# Fitting a minibinder to a phage tail assembly chaperone

How can a small helical protein cover a surface that is greasy in some places and polar in others? The target, a phage tail assembly chaperone from Thalassolituus, mixes hydrocarbon side chains with amides, charges and exposed backbone. Burying the former releases water favorably, while burying the latter is costly unless the binder supplies new partners.

Target sequence, possibly a single domain: MSEETGKKIGLTIGEDELRFNVSLSAYNNCLNSMTESNKVAPSFNFAIATVHPEDKEKLMVWLDQGLATDIAGHLMTEFRPKVQITVKA

Starting binder, 73 residues: SRLEELANSGEKGRYAYEIALDLYESYQKYGSDYTKEQIENMIEDAAQNVREWYDLDEEIAQLAIDAFYELLA

Structure prediction before any mutation:
């Protein structure tokens, strides 16, 4: 089922403000596509798939400068619930 | 061309064409090791994103999937 409503996340990258809509499906698909040796392409695809269409050209400029994993990482961090998970010793 | 016809077939066609091109560019740059399921999931997510931003109720994903594979051919 891919009909879930996404979470709206804004990023400021340099002087650009970009709007993203991140669903659980997109988040999971990004994680599931990552491998030990392939993290850039899933990050690139995730950013493109979730960006506001009017912000896409600005995003492409930053992606062409190698920020795919940085952008995806910030989106994933903001998507995750802010909850403490501690390991019991 | 069929891709040009899609891009000019109204709002649904234009967005489907744009989604397919974005993924095609990524595929050309970064990798051919995605499964068909992964590709289709990514396109479905992109299509849903566009529908939510513009409050559209039209299905875009299948048109984008078809266009993506045509770009690969």

All structures and binding effects here come from computation rather than measurement. Each design is made from, and compared with, the best one so far, called the template.

## Y15H, K29R, Y30F and D33Q

Problem: In the binder's second helix, Y15 has no stable contact, K29 pairs with target D64, Y30 rests on target V40, A41 and F44, and D33 hydrogen-bonds to target N38. What happens when all four change?

Solution: Computed binding goes up, and this design becomes the template. R29 keeps the salt bridge and adds packing against target F44. F30 and Q33 preserve their predecessors' contacts, and H15 stays uninvolved. Fuller coverage of F44 may help, but no single mutation can be credited.

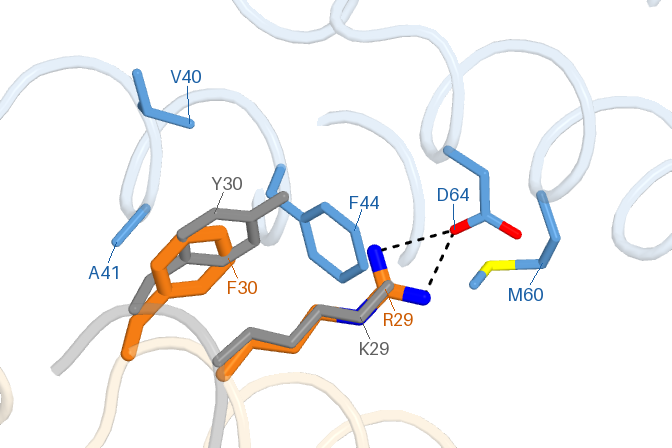
Y30F and K29R near target V40, A41, F44 and D64, with old side chains gray, new ones orange and target residues blue. These views use one predicted model apiece and draw its polar contacts as dashes; the text goes by what most predictions agree on, which may be fewer bonds.

## D22P and A46V

Problem: Binder D22 lies against target I48 and forms a salt bridge with target K56, while binder A46 touches target A49. How do proline and valine fare?

Solution: The design is far inferior by the score. V46 still meets target A49, but P22 loses the salt bridge and the I48 contact. Proline probably also strains the helix, though valine may share the blame.

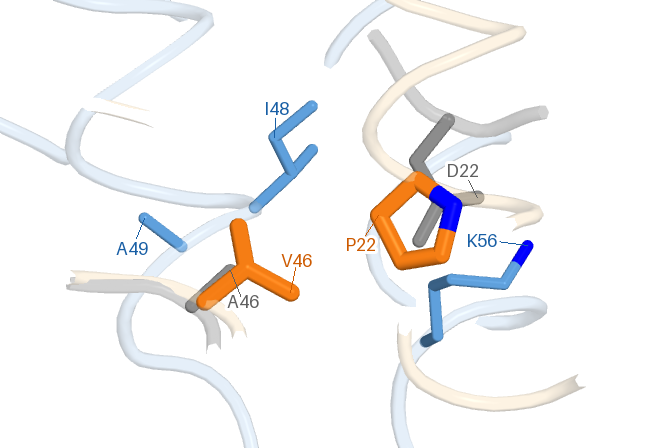
D22P and A46V beside target I48, A49 and K56.

## F30H

Problem: Binder F30 covers target V40, A41 and F44. Can histidine do that job?

Solution: Computed binding falls sharply. H30 retains target A41 and F44 but no longer reaches V40. A smaller, more polar ring seems poorly suited to this hydrophobic patch.

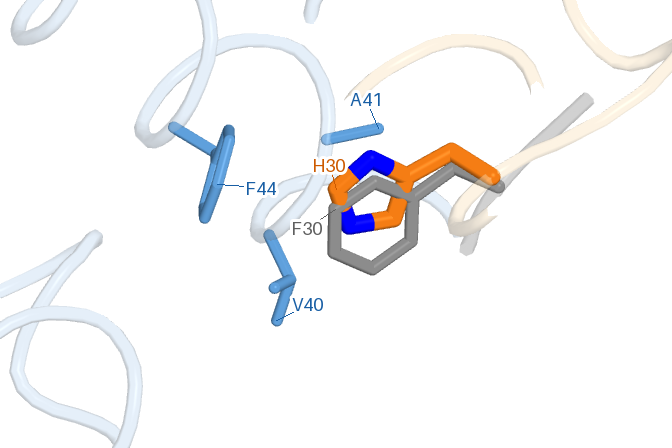
F30H against target V40, A41 and F44.

## Q33E, Y34L, N49I and W53L

Problem: Binder Q33 hydrogen-bonds to target N38, Y34 to target N45, and N49 to the backbone of target A49 and V51. Binder W53 nestles among target K8, R19, F20, N21, H52 and P53. What follows from one acid and three aliphatic replacements?

Solution: They are expected to reduce affinity greatly, and the model finds no reliable binding arrangement. Isoleucine cannot make asparagine's side-chain hydrogen bonds, and leucine is much smaller than tryptophan, but the individual effects are unresolved.

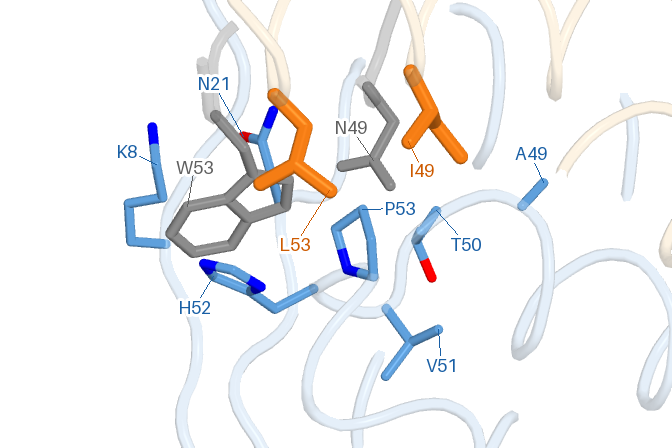
W53L and N49I, overlaid on the earlier design's pose, near target K8, N21, A49, V51 and P53.

## D22N

Problem: Binder D22 touches target I48 and pairs with target K56. Does its charge matter?

Solution: Computed binding is essentially unchanged, so the template stays. N22 keeps the packing and hydrogen-bonds to target K56, which gains a salt bridge from binder E25. That neighbor may compensate for the missing charge.

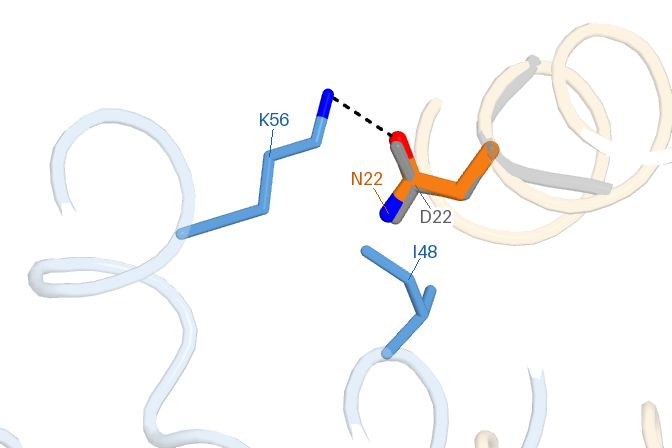
D22N next to target I48 and K56.

## S26H and W53Y

Problem: Binder S26 touches target F44 and hydrogen-bonds to target N45, and binder W53 spans the surface from target K8 to P53. What do histidine and tyrosine bring?

Solution: By the score, this design is much inferior. Y53 misses target R19 and F20. H26 contacts target A41, F44 and N45, but both it and binder Y34 now lack a hydrogen bond to N45. Crowding at 26 and reduced coverage at 53 could each contribute.

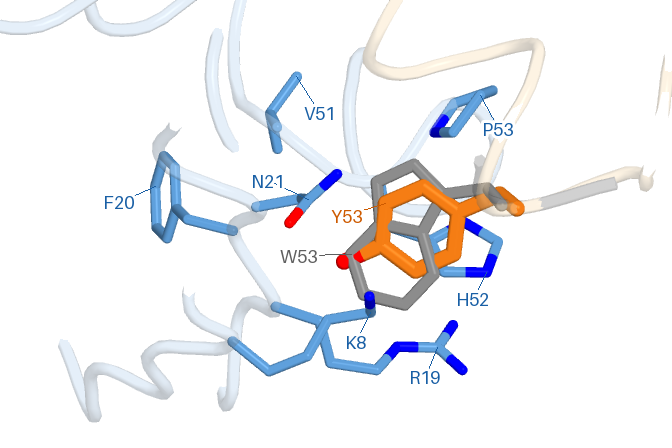
W53Y among target K8, R19, F20, N21, H52 and P53.

## F30V

Problem: Binder F30 sits on target V40, A41 and F44. How does a compact hydrophobic side chain compare?

Solution: Computed binding goes down. Like histidine, V30 touches target A41 and F44 but misses V40, suggesting that reach matters as well as hydrophobicity.

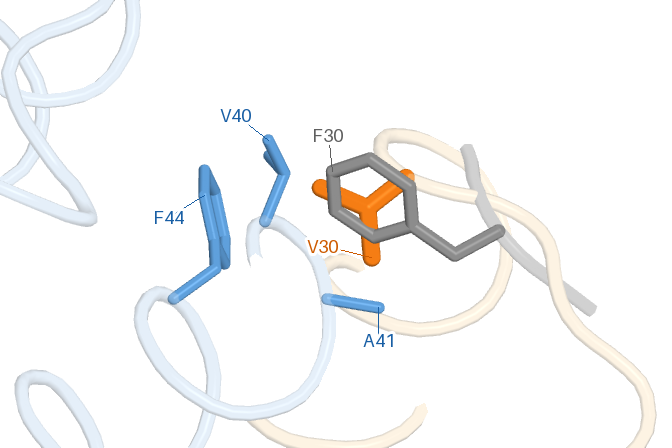
F30V facing target V40, A41 and F44.

## M42I, A46V, N49Y and W53Y

Problem: In the binder's third helix, M42 lies on target N45, I48 and A49, A46 touches target A49, N49 bonds to target backbone, and W53 covers the region around target F20. What comes of rebuilding this face?

Solution: The mutations are expected to reduce affinity severely, and no dependable docked structure emerges. Two β-branched residues may weaken the helix, and Y49 may be too bulky, but no contacts are available to settle the cause.

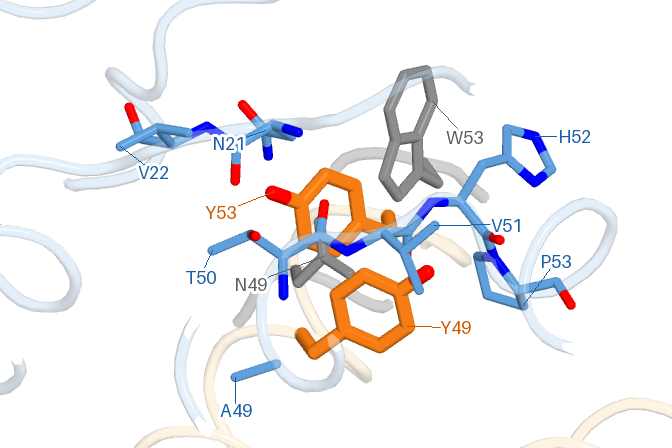
W53Y and N49Y, superimposed on the earlier design's pose, near target N21, A49, T50, V51 and P53.

## D45L

Problem: Binder D45 hydrogen-bonds to target S25 and N29 and touches target A26. What does leucine do here?

Solution: The design is about level by the score and is not kept. L45 rests against all three target residues, so nonpolar contact may offset the lost hydrogen bonds.

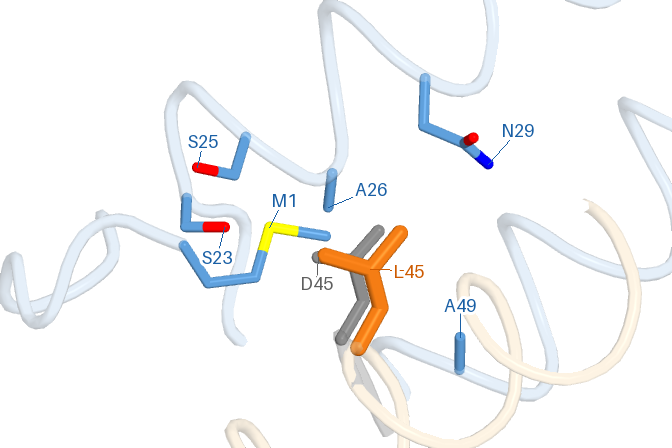
D45L beside target S25, A26 and N29.

## S26M and D45E

Problem: Binder S26 hydrogen-bonds to target N45, and binder D45 to target S25 and N29. What is the effect of lengthening both?

Solution: Computed binding drops steeply. E45 keeps the bond to target N29 but not to S25. M26 still touches target F44, but target N45 loses its bonds to binder positions 26 and 34. Since position 45 tolerates leucine, bulk at 26 is the likelier cause, though it is not tested alone.

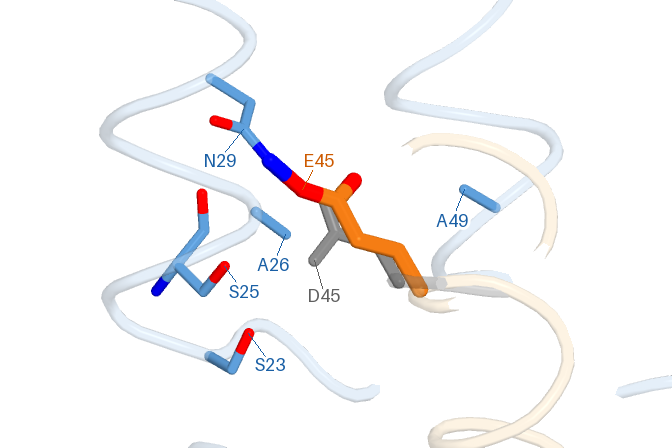
D45E near target S23, S25, A26 and N29.

## Q38N and E52N

Problem: Binder Q38 grazes target S33, and binder E52 hydrogen-bonds to target N21. How does asparagine serve at both positions?

Solution: This design is inferior by the score. Binder N38 still grazes target S33, while N52 only brushes target E4, T5 and N21. The shorter side chain at 52 probably cannot reach far enough to keep the hydrogen bond.

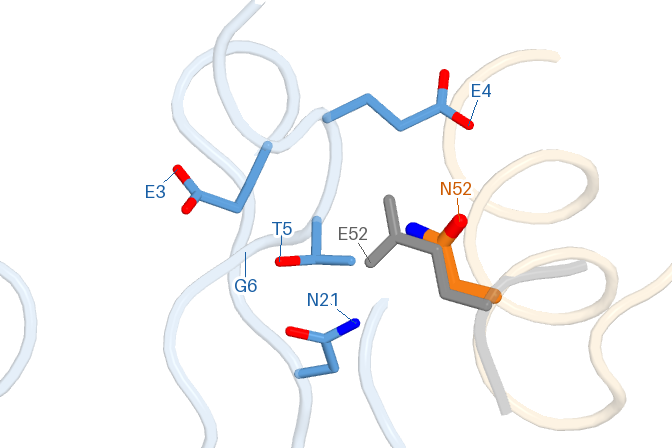
E52N near target E4, T5, G6 and N21.

## R29K and M42D

Problem: Binder R29 engages target F44 and D64, and binder M42 lies across target N45, I48 and A49. What do lysine and aspartate change?

Solution: The pair is expected to reduce affinity substantially. K29 makes no lasting contact. D42 hydrogen-bonds to target N29 and N45, but binder D45 loses its bond to N29. Losing arginine's contacts and partly burying an acid may both be costly.

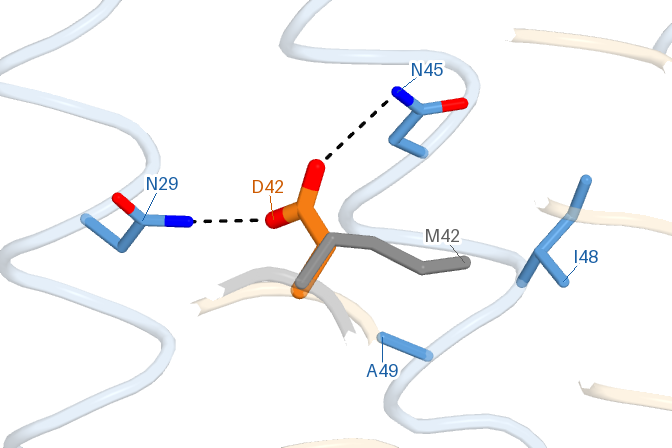
M42D among target N29, N45, I48 and A49.

## M42N

Problem: Binder M42 contacts target N45, I48 and A49. How does a neutral amide compare?

Solution: Computed binding goes up, making this the new template. Binder N42 gives up target I48 and A49 but packs against target N45 and hydrogen-bonds to it. It likely satisfies that amide without the cost of burying a charge.

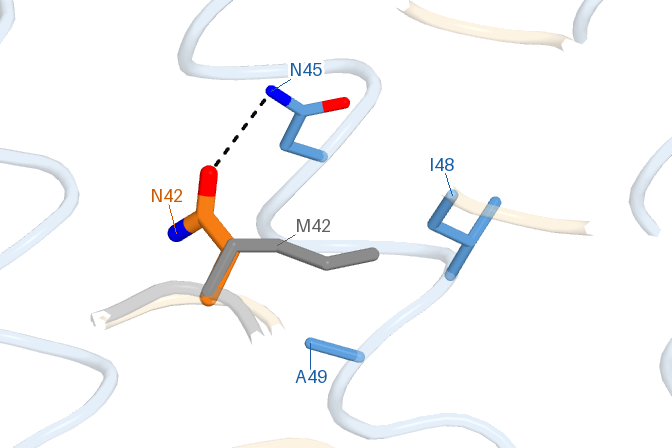
M42N beside target N45, I48 and A49.

## Q33G and Y54W

Problem: Binder Q33 touches and hydrogen-bonds to target N38, while binder Y54 rests on target P53. What results from shrinking one and enlarging the other?

Solution: The design is markedly inferior by the score, with no trustworthy placement on the target. Glycine removes the bonding side chain and may loosen the helix, while tryptophan may not fit. Either could be responsible.

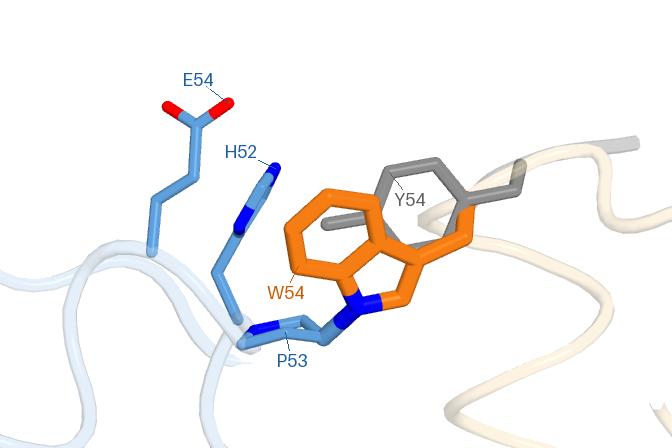
Y54W near target H52, P53 and E54.

## L23Q, S26T, R29L and V50A

Problem: Binder L23 skims target N45 and I48, and binder V50 skims target P53. Binder S26 bonds to target N45, and R29 to target D64. How do these four mutations fare together?

Solution: Computed binding goes far down. Q23 gains a hydrogen bond to target N45, but T26 loses one. L29 keeps target F44 without the salt bridge, and A50 has no regular partner. The polar losses at 26 and 29 plausibly outweigh the gain.

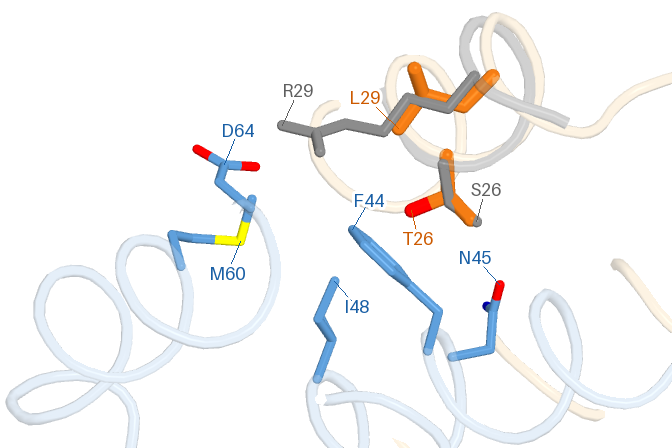
S26T and R29L near target F44, N45 and D64.

## A46R

Problem: Binder A46 touches target A49. What does a long, charged side chain do in its place?

Solution: Little change in affinity is expected, and the template stands. R46 hydrogen-bonds to the backbone of target I48, A49 and V51. However, binder N49 shifts its backbone partners and binder Q38 loses a bond to target S33. These rearrangements, plus the cost of immobilizing arginine, may cancel the gain.

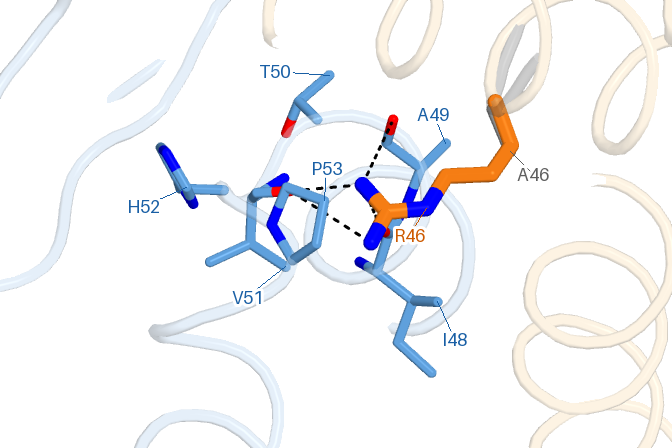
A46R alongside target I48, A49, T50 and V51.

## L23A and K36F

Problem: Binder L23 makes only glancing contact with target N45 and I48, and binder K36 has no stable target contact. What do alanine and phenylalanine do?

Solution: They are expected to enhance affinity, and both are kept. Neither new residue holds a target contact, so the contacts do not directly explain the gain. Binder Y34 now touches target S33 and P42, while binder S26 leaves target F44, hinting at a subtle repositioning.

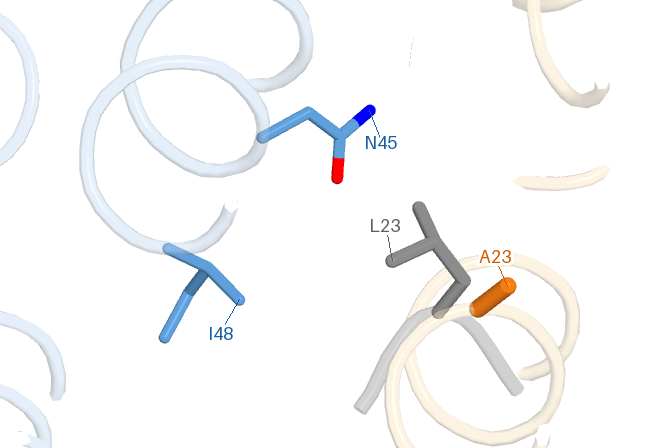
L23A near target N45 and I48.

## The resulting binder

The best design carries Y15H, L23A, K29R, Y30F, D33Q, K36F and M42N. It is far superior to the start by the score, and its interface is predicted with confidence.

Final sequence: SRLEELANSGEKGRHAYEIALDAYESYQRFGSQYTFEQIENNIEDAAQNVREWYDLDEEIAQLAIDAFYELLA

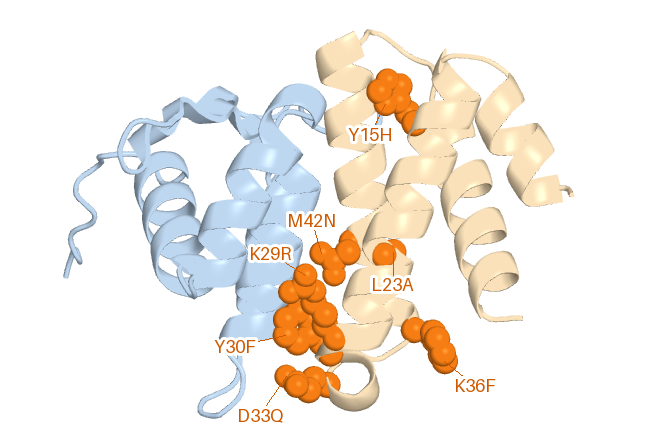
The final complex, with the target pale blue, the binder pale orange and side chains that differ from the start as orange spheres.

## What this target wants

The predictions most clearly favor a large, hydrophobic aromatic at binder position 30, covering target V40, A41 and F44. Histidine and valine both fall short. Beside it, they favor binder R29 spanning target F44 and D64, and Q33 bonding to target N38.

Around target N45, they favor small, neutral polar residues, namely binder S26 and N42, although N42's contact does not persist in the final model. Along the third helix, the best design keeps N49 on the target backbone, E52 at target N21, W53 across the surface around target F20, and Y54 on target P53. Evidence for these four, and for positions 26, 29 and 33, comes from combined mutations.

Binder positions 22, 45 and 46 allow some freedom, accepting asparagine, leucine and arginine respectively. The predictions argue against proline or glycine in the second helix, larger residues at 26, an acid at 42 and smaller ones at 53, though each is tried only alongside other mutations.